# Side-chain replacements in a minibinder for a Vibrio peptidase-domain protein

The target is a peptidase S24/S26A/S26B/S26C domain-containing protein from Vibrio.

Target sequence: MDKYEIRRRNLERIKTTFCNNSQAELAQRIGRRPSYISRMLSDPSKTGHRRIADDMVDVITHAFNLPNTWLDTINHHSNLQTGCTIAKINMEASFKQNGEAEMINSEYLGELYIPASFGVVDVIKVNGEGLFPRIKHGESIVLSRTAEPTPGDDVAIWLKETNELMIKTLTADRGGHYQVFDVNNASRPETIQKDDIRSIQVIAAIFSETFAVV

Starting binder sequence: MDEVEEFLEAIEEKFKNADEIDLKKLEKVKLKNGKEKLRGAFEVEIRGDFFLVFANYSEGKLKVIVFPL

Predicted starting complex, target first:
Amino acid sequence: MDKYEIRRRNLERIKTTFCNNSQAELAQRIGRRPSYISRMLSDPSKTGHRRIADDMVDVITHAFNLPNTWLDTINHHSNLQTGCTIAKINMEASFKQNGEAEMINSEYLGELYIPASFGVVDVIKVNGEGLFPRIKHGESIVLSRTAEPTPGDDVAIWLKETNELMIKTLTADRGGHYQVFDVNNASRPETIQKDDIRSIQVIAAIFSETFAVV
Amino acid sequence: MDEVEEFLEAIEEKFKNADEIDLKKLEKVKLKNGKEKLRGAFEVEIRGDFFLVFANYSEGKLKVIVFPL
Repeated sequence: MDKYEIRRRNLERIKTTFCNNSQAELAQRIGRRPSYISRMLSDPSKTGHRRIADDMVDVITHAFNLPNTWLDTINHHSNLQTGCTIAKINMEASFKQNGEAEMINSEYLGELYIPASFGVVDVIKVNGEGLFPRIKHGESIVLSRTAEPTPGDDVAIWLKETNELMIKTLTADRGGHYQVFDVNNASRPETIQKDDIRSIQVIAAIFSETFAVV
Repeated sequence: MDEVEEFLEAIEEKFKNADEIDLKKLEKVKLKNGKEKLRGAFEVEIRGDFFLVFANYSEGKLKVIVFPL
């Protein structure tokens, strides 16, 4: 089986696993027209077939937070219905004692097994002790791109104007604002206006550093 | 006894009350320091409830994380 057929079969698996078997959803997530997707998935012998070249591999793996090699890997146990998948640790942030976060450029972060039921995620490696004791230095936090935040969730909040990252526990959703406290200090309640938020993501899991593989 | 058998025995002891332990994935991985460890994924059934277990094993130490299914 050549590398382009491996890629085609693996793209079909992404559609099934992460896109509810919808070509339209797959197209939306990778930022291409549905006809482009149809040509990539089509039988290689058909007129109009489009092979998945290296630049498209980068686009797809980035969109689904998968390792760069994922599309080229023959998975002999390749039923993603085994309940797990691999997520790249795609971000690192330093958290100071005052809770202030600074994003770090890192060349090499690693990967995790995660439950497939988490869907598409982002993974932040935590640097420093600013979230101690809830989240320790070197741990990875898994952020859902799809889960709806509800009271009781720990969340990552990205602010519009400052591009600031905050890690909070959600206590109430009041329609126009969230009531939260610091994930590591419940004695400091605060209110965050939804209009100030660029995105909010549920923390689906916290992994000890020993589970990260490089 | 090889390291894989040690790992599987450690899993069986950790989950000795399980009705079923189903190995889904097992691989040997290298750490940044060049050392090796085993990494596995298991489906565990306890009284009709199912759990996904990720495990790693190195130098006699087992660590797991458990998710309900």

All structures and binding outcomes here are computed predictions, with no experiments behind them.

## Variant 1: K24N/R39K/F54W

The binder replacements K24N/R39K/F54W are predicted to impair binding. They remove a charge from strand 1, exchange basic side chains on strand 2 and enlarge an aromatic ring on strand 3. Neither this variant nor the starting design is placed reliably on the target, so contacts cannot explain the difference. The starting design remains the reference, the best design so far, on which each new variant is built.

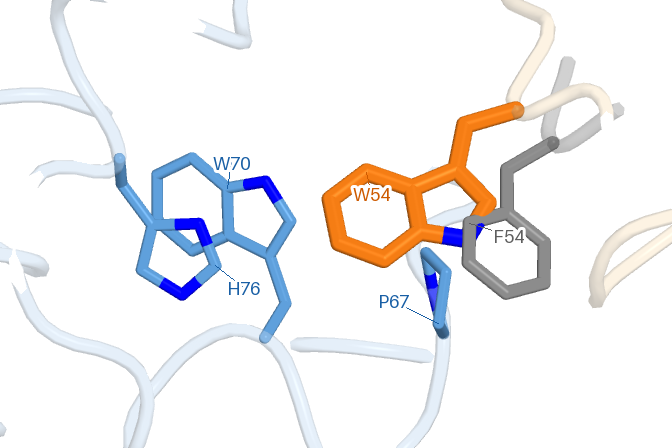
Binder replacement F54W, with the old binder laid onto the new pose, showing the old side chain in gray, the new one in orange and target P67, W70 and H76 in blue. Here and below, any dashes link polar atoms that lie close in one sampled model; the text follows the consensus of the predictions, so the two can differ.

## Variant 2: E6K

E6K is inferior to the reference by the score. It reverses a charge on the binder's first helix, but the docking is uncertain before and after, which leaves the cause open. E6 is kept.

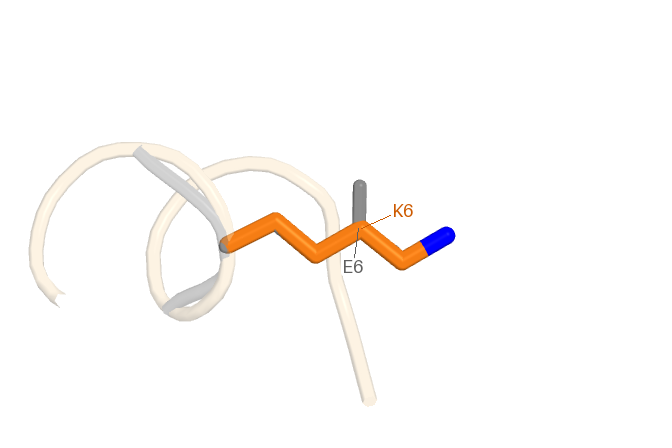
Binder replacement E6K, with the old binder overlaid on the new pose and no target residue near enough to draw.

## Variant 3: K30Q/K63L/F67D

Together, K30Q/K63L/F67D are predicted to impair binding. The binder loses lysines from strands 1 and 4, and a hydrophobic ring on strand 4 becomes an acid. There is still no dependable model of the complex in which to trace the effect, and the reference stays the same.

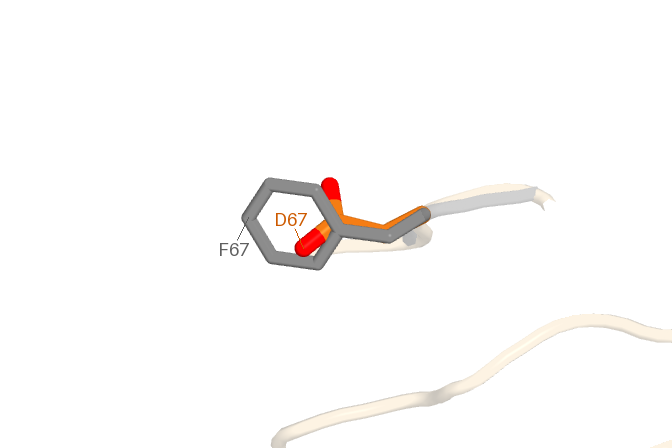
Binder replacement F67D, with the old binder superposed on the new pose and no target residue within drawing range.

## Variant 4: E27Q/F54V/I65M

By the score, E27Q/F54V/I65M is inferior. It neutralizes an acid on binder strand 1, shrinks a hydrophobic side chain on strand 3 and puts a more flexible one on strand 4. The binding mode remains unresolved and offers no explanation. The replacements are set aside.

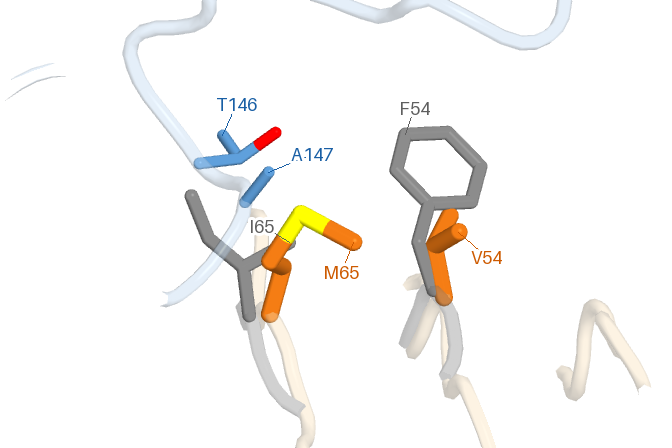
Binder replacements F54V/I65M near target T146 and A147, with the old binder laid onto the new pose.

## Variant 5: K24L/N56S/V64T

K24L/N56S/V64T is predicted to improve binding. The binder now takes up a credible position against the target's C-terminal region. On binder strand 3, S56 hydrogen-bonds to both the backbone and the side chain of target T210, and rests against T210 and F211. A small hydroxyl side chain plausibly suits this helical stretch because it can meet polar groups at close range.

Binder T64 only grazes target F211, and binder L24 has no consistent partner. S56 has the most visible role, but the gain cannot be divided among replacements made together. All three pass into the new reference.

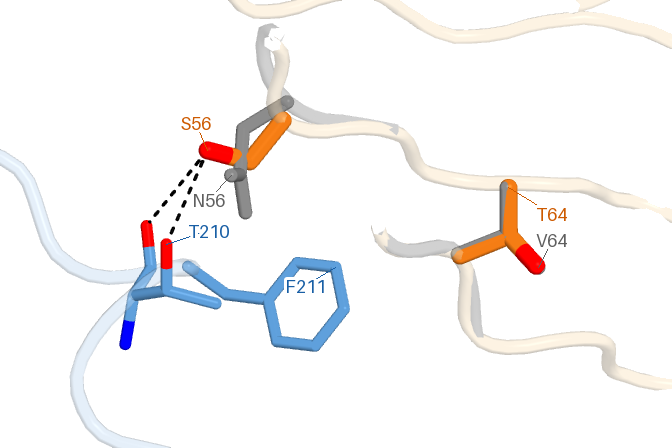
Binder replacements N56S/V64T beside target T210 and F211, with the old binder overlaid on the new pose.

## Variant 6: L26P/E43F/I65W

L26P/E43F/I65W is far inferior by the score. In the reference, binder I65 lies against target F207 and F211, while binder L26 and E43 make no lasting contact. The variant no longer docks reliably. Tryptophan may be too bulky beside the two target rings, and proline, which lacks a backbone NH, may disturb strand 1. The reference is retained.

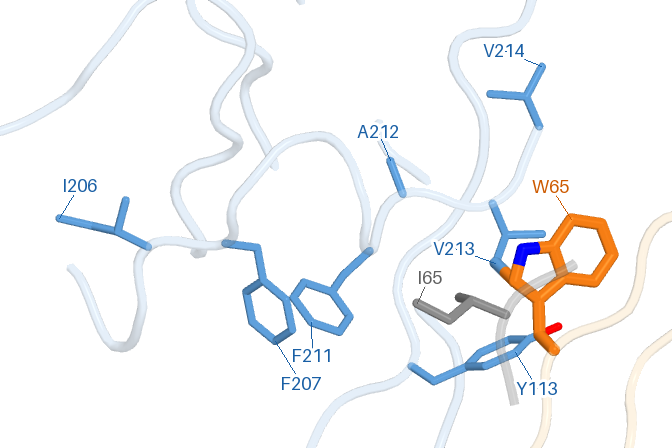
Binder replacement I65W, with target residues including Y113, F207 and F211.

## Variant 7: K25P/L26V/R39N

The combination K25P/L26V/R39N is predicted to impair binding. Binder K25 in the reference leans on target Y113. Binder R39 forms a salt bridge with target E111, hydrogen-bonds to its backbone and touches target Y113 and V213.

The variant's placement is uncertain. Asparagine cannot keep the salt bridge and proline may distort strand 1, but whether either matters cannot be told from this combination, which is dropped.

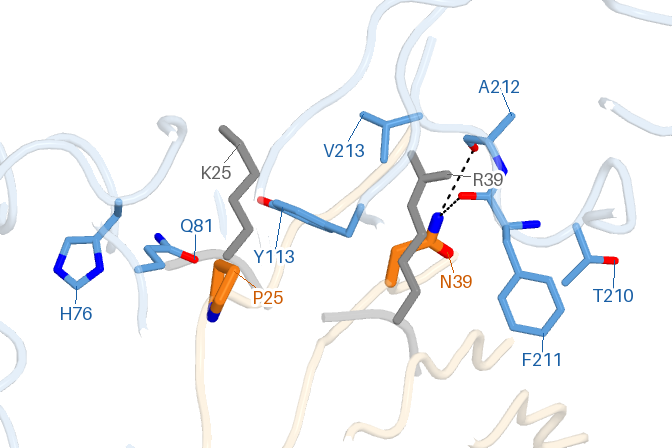
Binder replacements K25P/R39N, with target residues including Y113, F211 and V213.

## Variant 8: R39Y/A41V/F54L

With R39Y/A41V/F54L, the design is inferior by the score. All three original binder residues touch target Y113, and F54 also reaches target C84, I114, P115 and F207. Reshaping these neighbors at once may spoil their fit around the tyrosine, although the variant yields no trustworthy pose to confirm it. The reference stands.

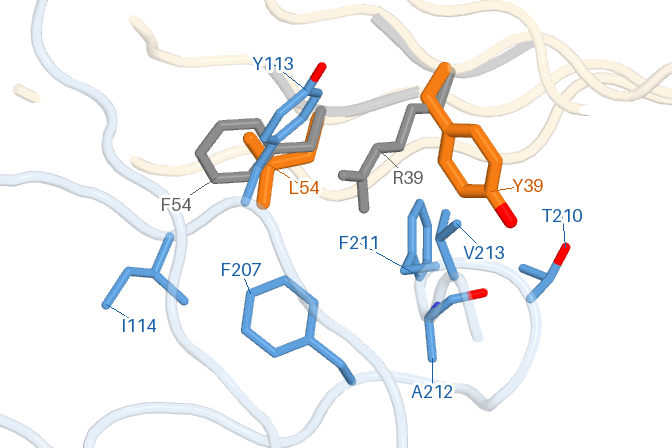
Binder replacements R39Y/F54L near target Y113, I114, F207 and F211, with the variant laid onto the earlier design's pose.

## Variant 9: R39V

R39V alone is predicted to improve binding by a large margin. Valine gives up arginine's salt bridge and hydrogen bond to target E111, along with its contact with target Y113, and keeps only target V213. The binder shifts, bringing its E27 against target V213 and moving its A41 off target Y113.

A salt bridge can therefore be dispensable. The likely reading is that a compact, β-branched side chain suits both strand 2 and the nonpolar surface opposite, allowing a better seating than the long, charged arginine does. This variant becomes the reference.

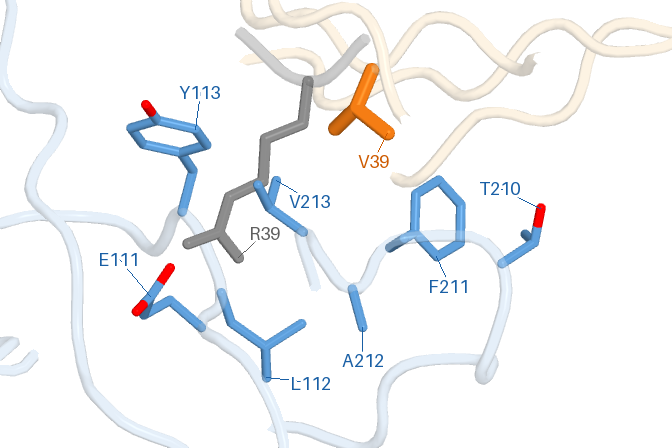
Binder replacement R39V, with target residues including E111, Y113 and V213.

## Variant 10: E27S/F54V/I65M

E27S/F54V/I65M is superior by the score. Binder S27 preserves the hydrogen bond to target Y113 and the contact with V213, without glutamate's charge. Binder V54 touches target Y113 and F211, a narrower patch than phenylalanine covered, and M65 inherits isoleucine's contacts with target F207 and F211.

Elsewhere, binder V39 and A41 now meet target Y113, and binder L52 reaches target I114, suggesting that the sheet settles closer. F54V/I65M was also part of the inferior variant 4, so its value may depend on position 27 or on the intervening replacements. All three changes are carried forward.

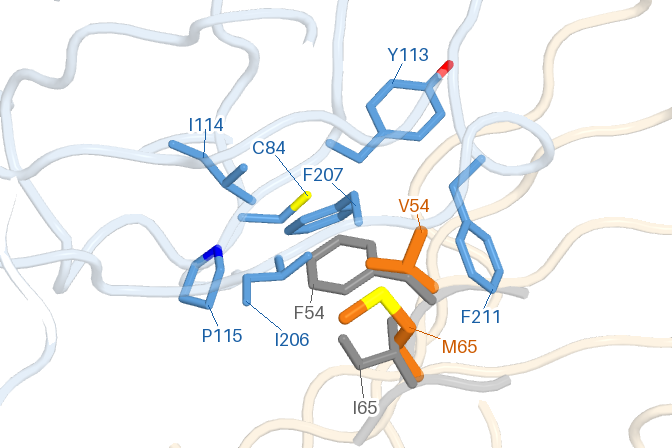
Binder replacements F54V/I65M, with target residues including Y113, I114, F207 and F211.

## Variant 11: V39A/D49E/V54P

Introducing V39A/D49E/V54P is predicted to impair binding. Where binder V39 sat against target Y113, F211 and V213, alanine merely brushes T210, A212 and V213. Binder P54 touches target F207 and F211 but not Y113, and binder position 49 stays out of steady contact.

Binder D22 gains target L80, and binder L24 trades target T82 for C84 and Y113. However, binder S27 loses its hydrogen bond to target Y113, and binder V29 leaves target V213. Alanine may be too small and proline may strain strand 3, so both valines are worth keeping, and the reference is unchanged.

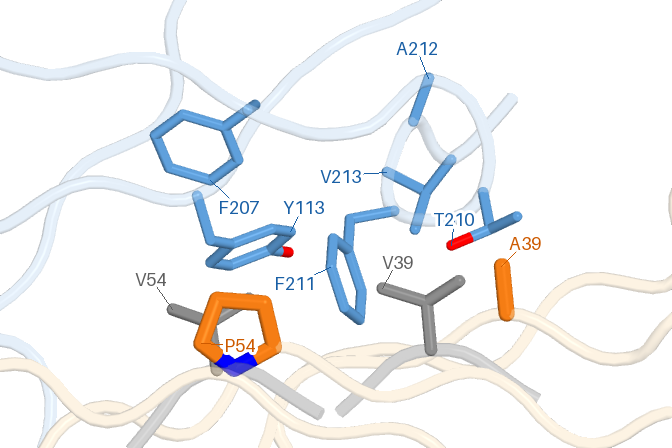
Binder replacements V39A/V54P, with target residues including Y113, F207, F211 and V213.

## Variant 12: E43L/D49F/L52F

By the score, E43L/D49F/L52F is superior. Binder L43 makes fuller contact with target T82 than glutamate did. Binder F52 keeps leucine's contacts with target C84, I114 and P115 and adds Y113, while binder F49 finds no stable partner.

Binder L24 also moves from target T82 to C84, K25 gains target I86, and V54 switches from target Y113 to F207. The broader ring at 52 plausibly covers its largely hydrophobic patch better, though this variant does not isolate that effect. All three replacements join the reference.

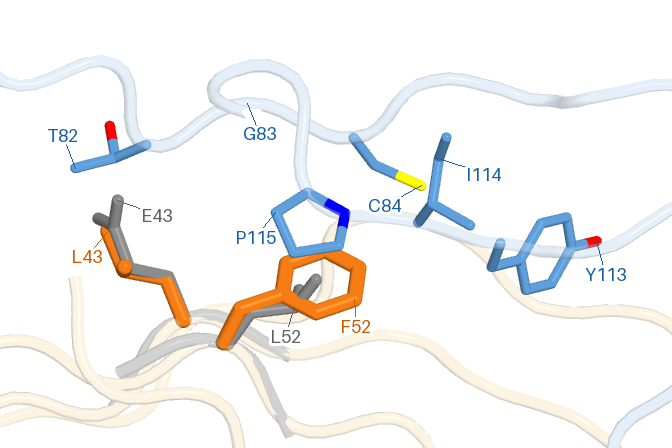
Binder replacements E43L/L52F near target T82, C84, Y113, I114 and P115, with the old binder superposed on the new pose.

## Variant 13: L69M

L69M is predicted to impair binding. The binder's terminal residue touches target T82 as either leucine or methionine, so the contacts do not account for the loss. L69 stays.

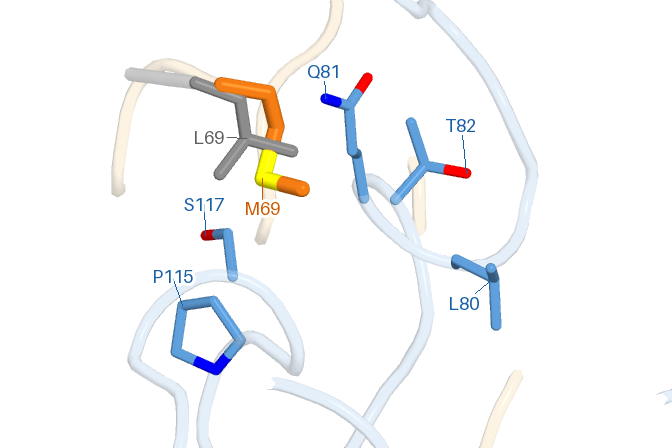
Binder replacement L69M, with target residues including L80, Q81 and T82.

## Variant 14: G48A/A55P/L69V

G48A/A55P/L69V proves far inferior by the score. The shorter V69 loses the binder's terminal contact with target T82. Binder position 48 remains without a regular partner, position 55 still skims target F211, and F52 gains target G83.

These small changes hardly explain so large a drop. The cause may lie within the binder, since proline can disrupt strand 3 and alanine can restrict a glycine loop. None of the replacements is kept.

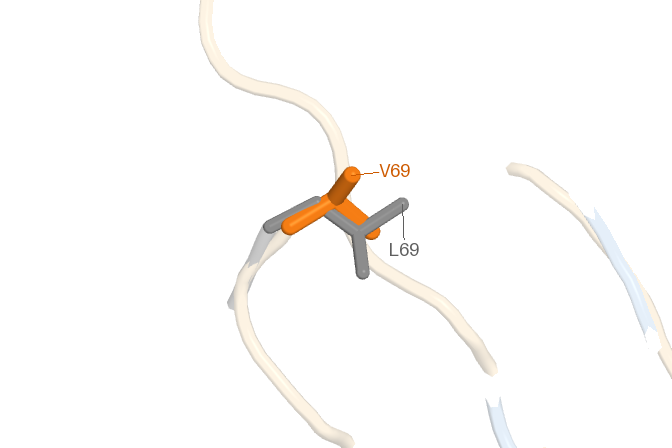
Binder replacement L69V, with the old binder laid onto the new pose and no target residue close enough to show.

## Variant 15: F52L

The reversion F52L is predicted to impair binding severely. Leucine still touches target C84, I114 and P115, but no longer reaches Y113. Other contacts go too: binder K25 with target C84, binder V54 with target F207, and binder F67 with target A205.

This single replacement isolates the value of F52 in the reference. Its ring appears both to fill the local patch and to hold neighboring strands against the target. F52 is retained.

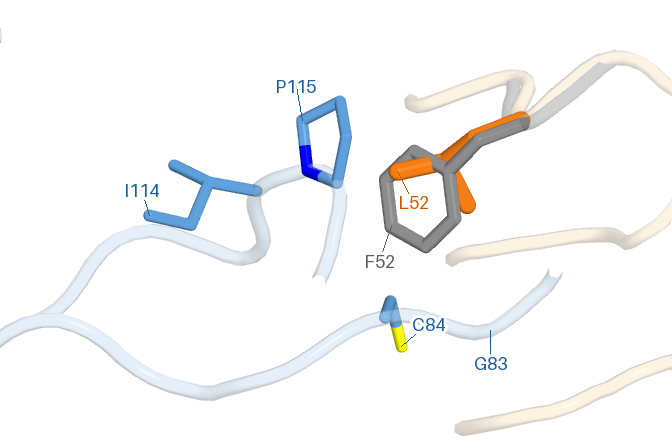
Binder replacement F52L beside target G83, C84, I114 and P115, with the old binder overlaid on the new pose.

## The resulting design

The best design is variant 12, which is far superior to the start by the score and has a confidently predicted interface. It carries K24L/E27S/R39V/E43L/D49F/L52F/F54V/N56S/V64T/I65M.

Final binder sequence: MDEVEEFLEAIEEKFKNADEIDLLKLSKVKLKNGKEKLVGAFLVEIRGFFFFVVASYSEGKLKTMVFPL

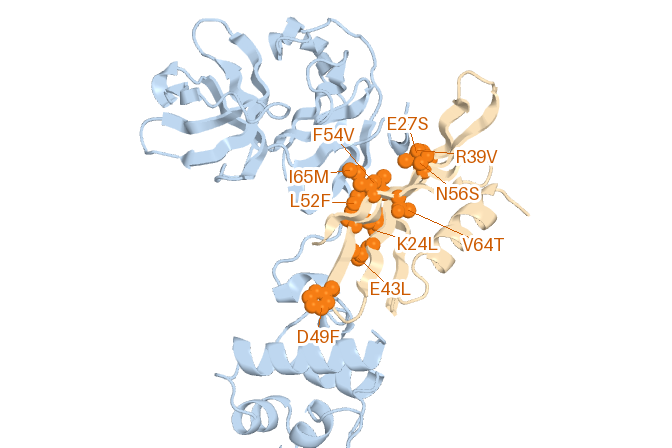
The whole final complex, with the target in pale blue, the binder in pale orange and side chains that differ from the start as orange spheres.

## What this target wants from a binder

The predictions favor a mostly hydrophobic sheet face covering target C84, Y113 to P115, F207, F211 and V213. The clearest preferences, each tested alone, are an aromatic ring over leucine at binder position 52, a compact valine over arginine at 39, and leucine over methionine at 69.

Support for other choices comes from combined replacements and modelled contacts. A small hydrophobic V54 and a flexible M65 on the binder meet target F207 and F211, while its aromatic F67 spans target P115, F118, A205 and F207. Nonpolar binder residues L43 and F50 meet target T82 and L80, respectively. Polar binder side chains supply hydrogen bonds: S27 to target Y113, S56 to target T210, and K37 to the backbone of target T210 and A212.

The predictions disfavor every variant that puts proline in a binder strand, as well as those with tryptophan at 54 or 65 or alanine at 39, although none of these was tested alone. They also argue against keeping binder R39 merely for its salt bridge to target E111.